Shaping a minibinder against a coral FAD-binding protein

The binder covers a surface of helices, loops and a short strand, where acidic side chains lie beside a small hydrophobic patch. This surface belongs to a FAD-binding PCMH-type domain-containing protein from Scleractinia, the stony corals, and the sequence may represent just one domain. All structures and outcomes here are computed predictions, and none comes from an experiment.

Target: MSSPEENTYQVIKALCEESNLLAFVEGQEEYEQSLKRLFNGSQSNKPKAFIKPETTDEICHVLQYASANQLQVSVLGGGHDPKGLAIIRVGLVLDLSAMKEIEIDVETATAWVEAGVTVKELDDVTCPLGLAAVNGSCTDVGVIGLTLGGGFGFLSRTQGLAVDNCLQIEIVTATGQRIVASPQKHEQLFWALRGAGHVGYGVVTKVQVKLHKLQEKYVGGE

Starting minibinder, 90 residues: MTPVELIEEIIRELEDSGGSAVAGVRALQLLRRAAKELRRARRAGELTEEEKADAPVFLAGVEEVIEDWRRLPNVPKMLRILRRILEEAR

Here is the predicted structure of the unmutated complex.
């Protein structure tokens, strides 16, 4: 019978071998690149795998699998997140940087924005339409972290100007259940996510934000 | 819809719109989604033979469109890149 740690490794390995998951284990170049970015050269707390989900369904699947197998999961968002040493040795990292979907509704001036989207990436699609989300001066910052005032726990905090434009939050709980929270539904969860951090509640996967019309988008010239 | 057929449809829509910003943003999002779906299918071993042949040129071309748009949104430039992708796919 394998040790608990060896059994945990085999369980994580089996998940990572699913053919449609973007996942990296020790020995792969992509794992080593992810590790270096996370620790800035330190390796005292090494995860067993990095998984880069591309859809909310994959996040649900990974979290359901982790819950069923008692795996510990750390969440990494945005690519600019400060990194602590909270990564556990025998767990996995769920890297949200591939969650890049943006769904704009021009008629309502709203957008659903996935967790991996940066301010620059959102601006690249809203500004040509004459629309903007809250204050894009920090172009490399993740939209969800900016919007929720550090709700992912990995993003640099900006004072909560963006929080007043957050309409809805999609979160996947630690047991892999998808919830959409708003002032009208799951209200207590909605308010908790807007500055308390997401760690005890699950993984924020996308937010709906209000967009504003650019009244001075035309600058001089011709 | 194959990658080639998608690009042909996107070019038609961009031209029909007169190169509007709305059409350009829609095209970008369609290309991004299609590239994601193609990469996922490739990992799963689910590409058709036509998709296998087209994938390298299509994926590289979509990355070029995204990078160019990130530098400066420009529908005429997107059209030039898309037309080149079609020529290379033959």
């Amino acid at each position: 019978m394998s040790s608990p740690e060896e059994n945990t490794y085999q369980v994580i390995k089996a998940l990572c071998e699913e053919s449609n998951l973007l996942a990296f284990v020790e020995g792969q170049e992509e794992y080593e690149q992810s590790l270096k970015r996370l620790f800035n050269g330190s390796q005292s707390n090494k995860p067993k795998a990095f998984i880069k989900p591309e859809t909310t369904d994959e996040i649900c699947h990974v979290l359901q699998y982790a819950s069923a197998n008692q795996l510990q999961v750390s969440v990494l968002g945005g690519g600019h997140d400060p990194k602590g040493l909270a990564i556990i040795r025998v767990g996995l990292v769920l890297d949200l940087s591939a969650m890049k979907e943006i769904e704009i509704d021009v008629e309502t001036a709203t957008a659903w924005v996935e967790a991996g989207v940066t301010v620059k990436e959102l601006d690249d699609v809203t500004c040509p339409l004459g629309l903007a989300a809250v204050n894009g001066s920090c172009t490399d910052v993740g939209v969800i972290g900016l919007t929720l005032g550090g709700g992912f726990g990995f993003l640099s905090r900006t004072q909560g100007l963006a929080v007043d434009n957050c309409l809805q939050i999609e979160i996947v709980t630690a047991t892999g259940q998808r919830i959409v929270a708003s002032p009208q539904k799951h209200e207590q969860l909605f308010w908790a996510l807007r500055g308390a951090g997401h760690v005890g509640y699950g993984v924020v996967t996308k937010v709906q934000v209000k967009l504003h019309k650019l009244q001075e988008k035309y600058v001089g010239g011709e | 819809m194959t990658p080639v057929e998608l690009i042909e449809e996107i070019i038609r829509e961009l031209e029909d719109s007169g190169g509007s910003a709305v059409a350009g943003v829609r095209a970008l999002q369609l290309l991004r989604r299609a590239a994601k779906e193609l990469r996922r299918a490739r990992r799963a071993g689910e590409l058709t033979e036509e998709e296998k042949a087209d994938a390298p040129v299509f994926l590289a071309g979509v990355e070029e469109v995204i990078e160019d748009w990130r530098r400066l949104p420009n529908v005429p430039k997107m059209l030039r890149i898309l037309r080149r992708i079609l020529e290379e796919a033959r």

Each design is made from, and compared with, the best so far, called the parent sequence. Substitutions are always in the binder, and target residues are marked as such.

1. What do Q29R and R43K do? Both lie in helix 2, where Q29 hydrogen-bonds to the backbone of target I102, and R43 engages target N20, L22 and E54. The design ranks far worse. No reliable binding mode emerges. Lysine keeps the charge, so arginine's reach and hydrogen bonding may matter, though Q29R could equally be responsible.

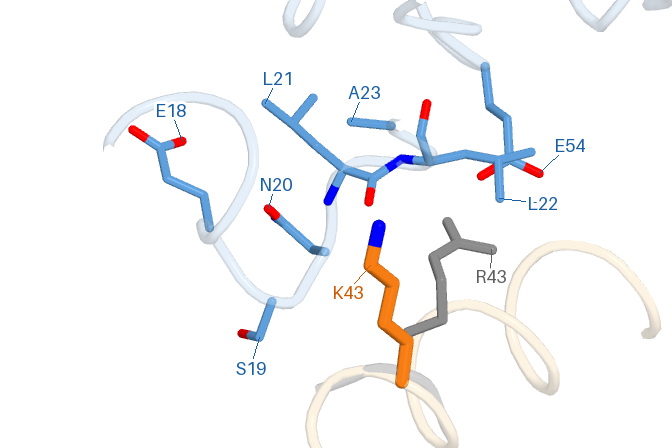
R43K near target N20, L22 and E54, overlaid on the parent's pose, with the old side chain gray, the new one orange and target residues blue. Here and below, any dashes link polar atoms that lie close in one sampled model; a bond that most other predictions lack is treated as absent in the text.

2. How do A21D and V25I fare? In helix 2, A21 rests on target P128, and V25 on target V125, P128 and L129. The calculation strongly disfavors the pair. It cannot place the binder with confidence, perhaps because a charge or an extra methyl group fits poorly against this hydrophobic patch.

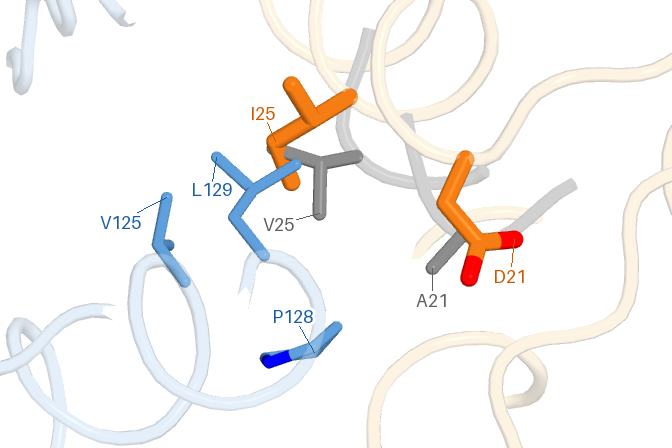
A21D and V25I beside target V125, P128 and L129.

3. What follows from L28T and A44Q? These helix 2 residues only graze the target, L28 at V125 and A44 at S19. The predicted effect is negative. Q44 packs against target N20, but T28 has no lasting contact, and V25, R43 and W69 each lose an interaction. Peripheral changes apparently can disturb the wider interface.

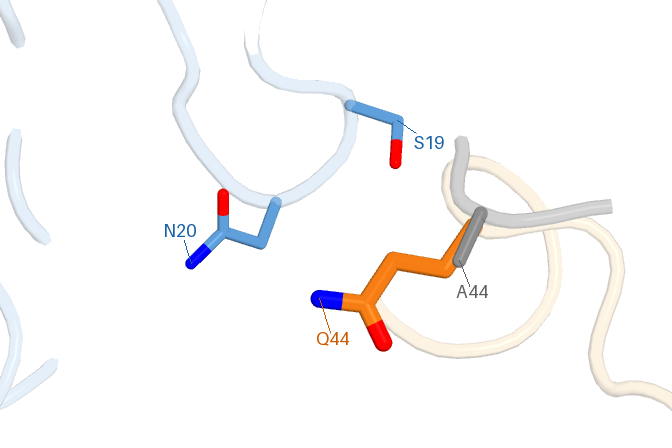
A44Q beside target S19 and N20.

4. What about V22A with Q29D? V22, in helix 2, lies against target L129, and Q29 bonds to the backbone of target I102. This design is far inferior by the score. Both shorter side chains scarcely reach their partners, which may explain the decline. R40 also loses target E54 and E58, while R39 gains a salt bridge to target E54.

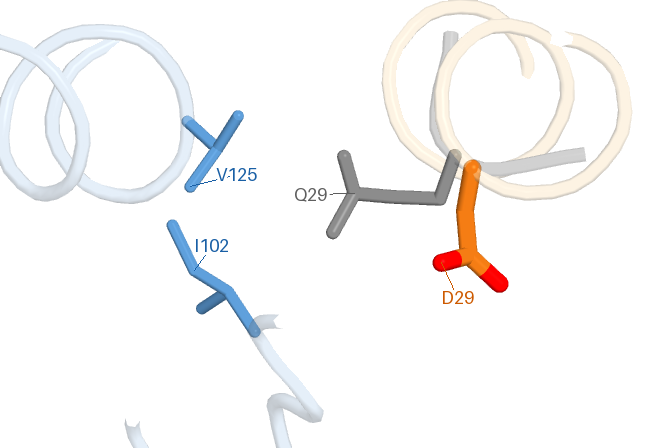
Q29D beside target I102 and V125.

5. How does the binder respond to R33M and K36Q? Both original helix 2 residues form salt bridges with target E101, and K36 also contacts target E54. The substitutions are expected to hurt badly. No dependable pose is found, plausibly because neutral side chains leave target E101 without its positive partners.

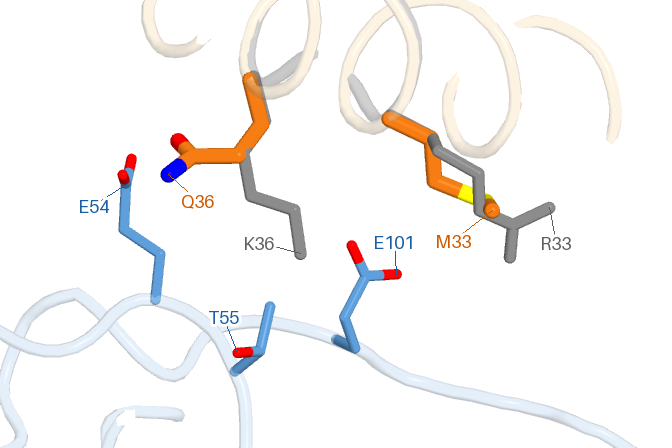
R33M and K36Q near target E54, T55 and E101, overlaid on the parent's pose.

6. Where do V22E and R40V lead? V22 packs against target L129, while R40, in helix 2, forms salt bridges with target E54 and E58. The design ranks better and becomes the parent sequence. E22 still rests on target L129, probably through its methylene groups, and V40 only brushes the target. R32 gains packing against target K100, and K36 against target T55 and E101, although its backbone bond to target E54 goes. Removing an arginine may ease crowding among positive charges, but neither substitution is tested alone.

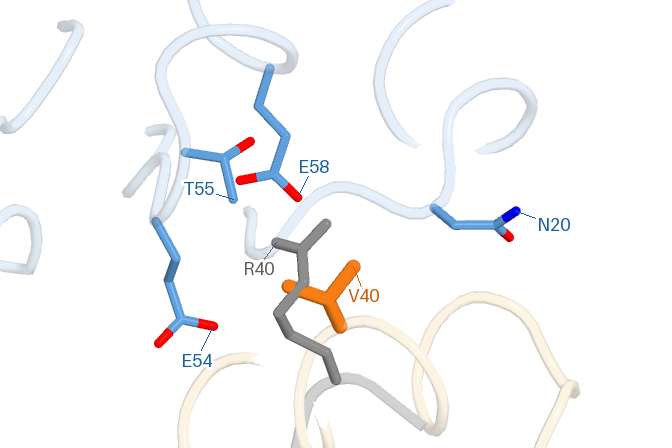
R40V beside target N20, E54, T55 and E58.

7. What comes of A21I and K36H? A21 touches target P128, while K36 lies across target E54, T55 and E101, pairing with the last. The predicted effect is strongly negative. The binder's placement becomes uncertain. Histidine is shorter than lysine and mostly neutral, and isoleucine may be too bulky for position 21.

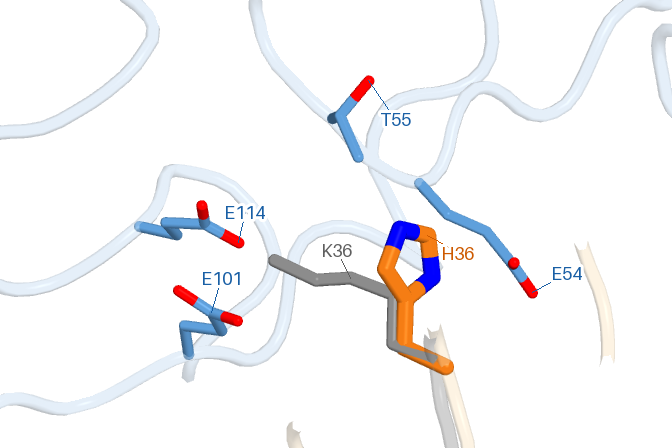
K36H beside target E54, T55, E101 and E114.

8. What is the effect of R70S and L72A? R70, in helix 3, bonds through its backbone to target K120, and L72, in the following loop, has no persistent target contact. The calculation favors this design, and both substitutions are carried forward. S70 keeps the backbone bond and adds hydrogen bonds to target K120 and D124, while A72 stays uninvolved. A small hydroxyl probably suits this spot better than a positive charge beside lysine, though L72A may contribute.

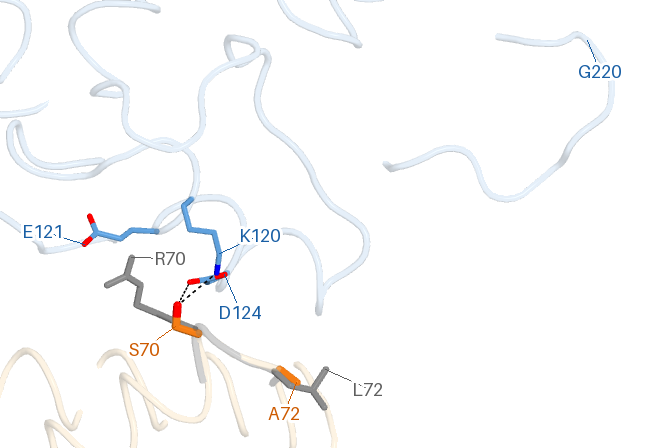
R70S and L72A near target K120, E121 and D124.

9. How do R32M and R43W compare with the parent sequence? R32, in helix 2, leans on target K100, and R43 contacts target N20 and L22 while pairing with target E54 and E58. The design ranks far worse. It has no trustworthy pose. Tryptophan cannot form those salt bridges, a likely cost, although R32M may share the blame.

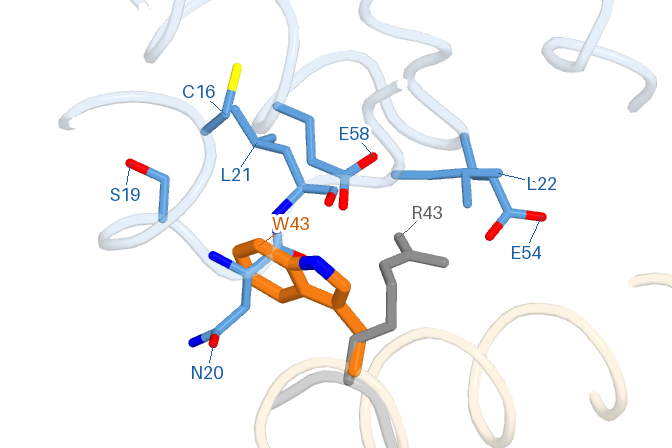
R43W near target N20, L22, E54 and E58, overlaid on the parent's pose.

10. What happens with R32K and K36R? R32 packs against target K100, and K36 against target E54, T55 and E101. The ranking is essentially unchanged, and the parent sequence stays. K32 bonds to the backbone of target K100. R36 keeps lysine's contacts, adding a backbone bond to target E54 and a salt bridge to target E114. Retaining positive charge seems sufficient here, and the extra contacts bring no net gain.

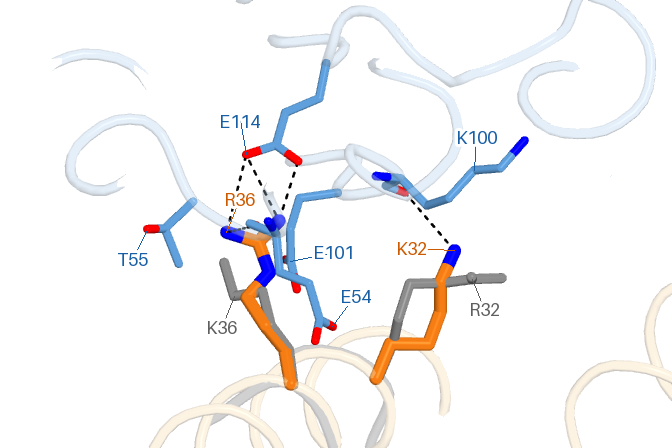
R32K and K36R beside target E54, T55, K100, E101 and E114.

11. What do R32E and P73I bring? R32 meets target K100, and the loop residue P73 sits against target P128. The pair is strongly disfavored by the calculation. No convincing complex forms in the model. E32 may be repelled by nearby target E101, or losing proline may loosen the loop.

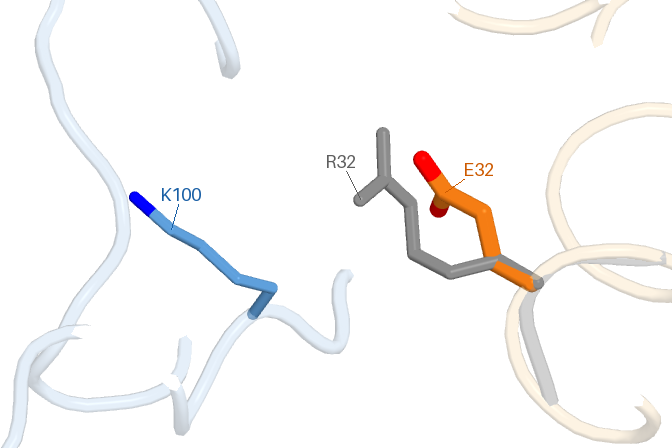
R32E near target K100, overlaid on the parent's pose.

12. How do W69R and P73D turn out? W69, in helix 3, bonds to the backbone of target D124 and, like P73, packs against target P128. The design is inferior by the score. D73 still touches target P128, and A72 joins it, but R69 finds no stable partner and S70 loses its backbone bond to target K120 and its bond to target D124. The indole ring probably helps seat this helix.

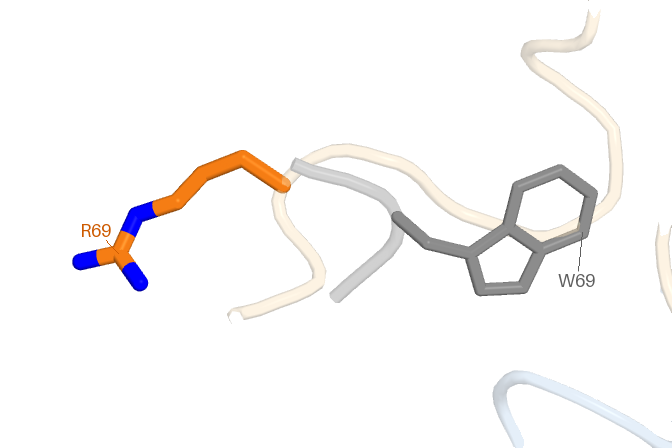
W69R, with the parent overlaid on the new pose and no target residue near enough to draw.

13. What results from R39Y and S70T? R39, in helix 2, pairs with target E54, and S70 bonds to target K120 and D124. These substitutions are expected to hurt considerably. The model settles on no clear pose. Tyrosine gives up a salt bridge, and threonine's methyl group may crowd the hydroxyl's position.

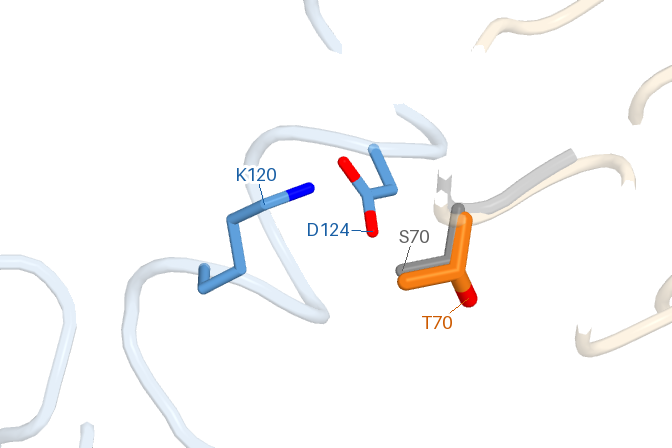
S70T beside target K120 and D124.

14. Where do K36E and V40I leave the design? K36 pairs with target E101, while V40 lightly touches target E54, T55 and E58. It ranks far worse. Docking is no longer confident, most likely because a negative charge now faces target glutamates, though V40I is not tested separately.

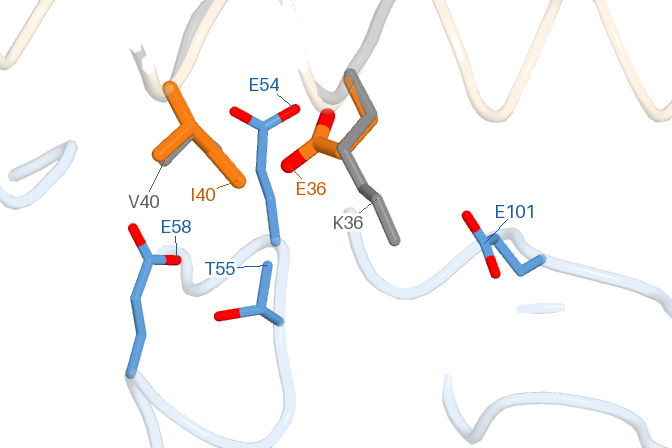
K36E and V40I near target E54, T55, E58 and E101, overlaid on the parent's pose.

15. What changes with R32P and R43L? R32 rests on target K100, and R43 spans target N20, L22, E54 and E58. The predicted effect is large and negative. P32 loses steady contact, L43 merely skims target N20 and L22, and Q29 shifts its backbone bond from target I102 to I104. Proline probably distorts helix 2, while leucine cannot pair with acids.

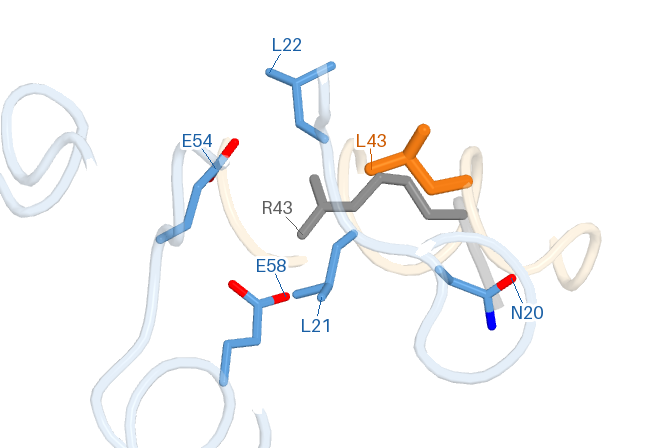
R43L beside target N20, L22, E54 and E58.

16. How do R32K and S70R perform? R32 packs against target K100, and S70 bonds to target K120 and D124. The calculation disfavors the design. K32 hardly touches target K100, and R70 keeps only the backbone bond to target K120. Since R32K is tolerated in design 10, losing serine's hydrogen bonds is the likelier cause.

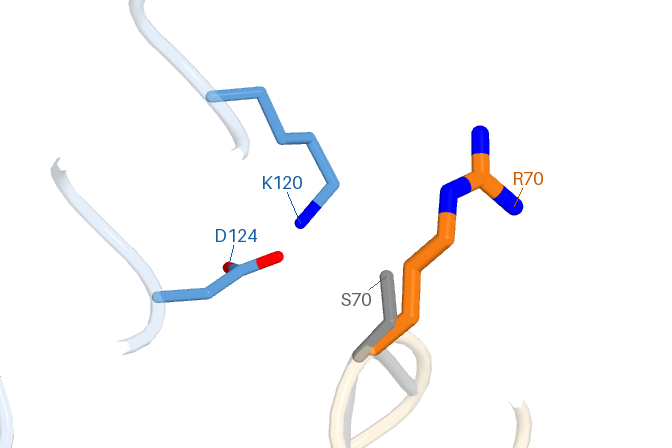
S70R beside target K120 and D124.

Design 8 is the best overall. Carrying V22E, R40V, R70S and L72A, it ranks far better than the start and has a confidently predicted interface.

Final sequence: MTPVELIEEIIRELEDSGGSAEAGVRALQLLRRAAKELRVARRAGELTEEEKADAPVFLAGVEEVIEDWSRAPNVPKMLRILRRILEEAR

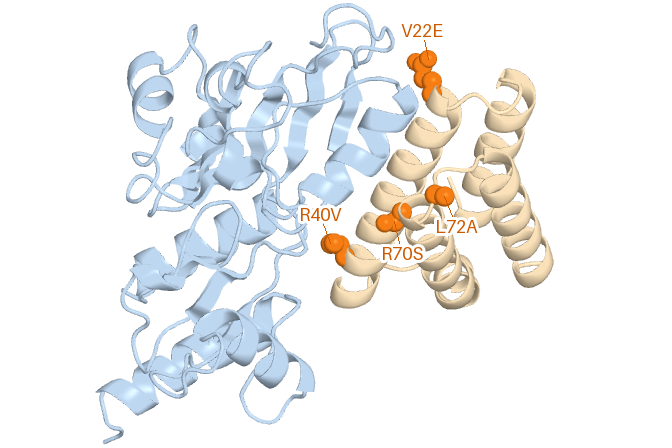
The final complex, with the target pale blue, the binder pale orange and side chains that differ from the start as orange spheres.

The predictions favor a helix 2 that presents positive charge to the target's acids: R33 and lysine or arginine at 36 for target E101, R39 for target E54, and R43 for target E54 and E58. Position 40 does not need a charge. Q29 supplies a hydrogen bond to the target strand, and position 32 accepts arginine or lysine.

At the hydrophobic patch of target V125, P128 and L129, the calculations favor compact A21 and V25, a side chain at 22 long enough to reach target L129, and the rings of W69 and P73. Beside target K120 and D124, they favor serine at 70 over arginine or threonine.

They argue against neutral or acidic residues at 36, replacing R43, added bulk or charge at 21, and proline within helix 2. Because every design changes two residues together, these preferences for individual positions remain inferences.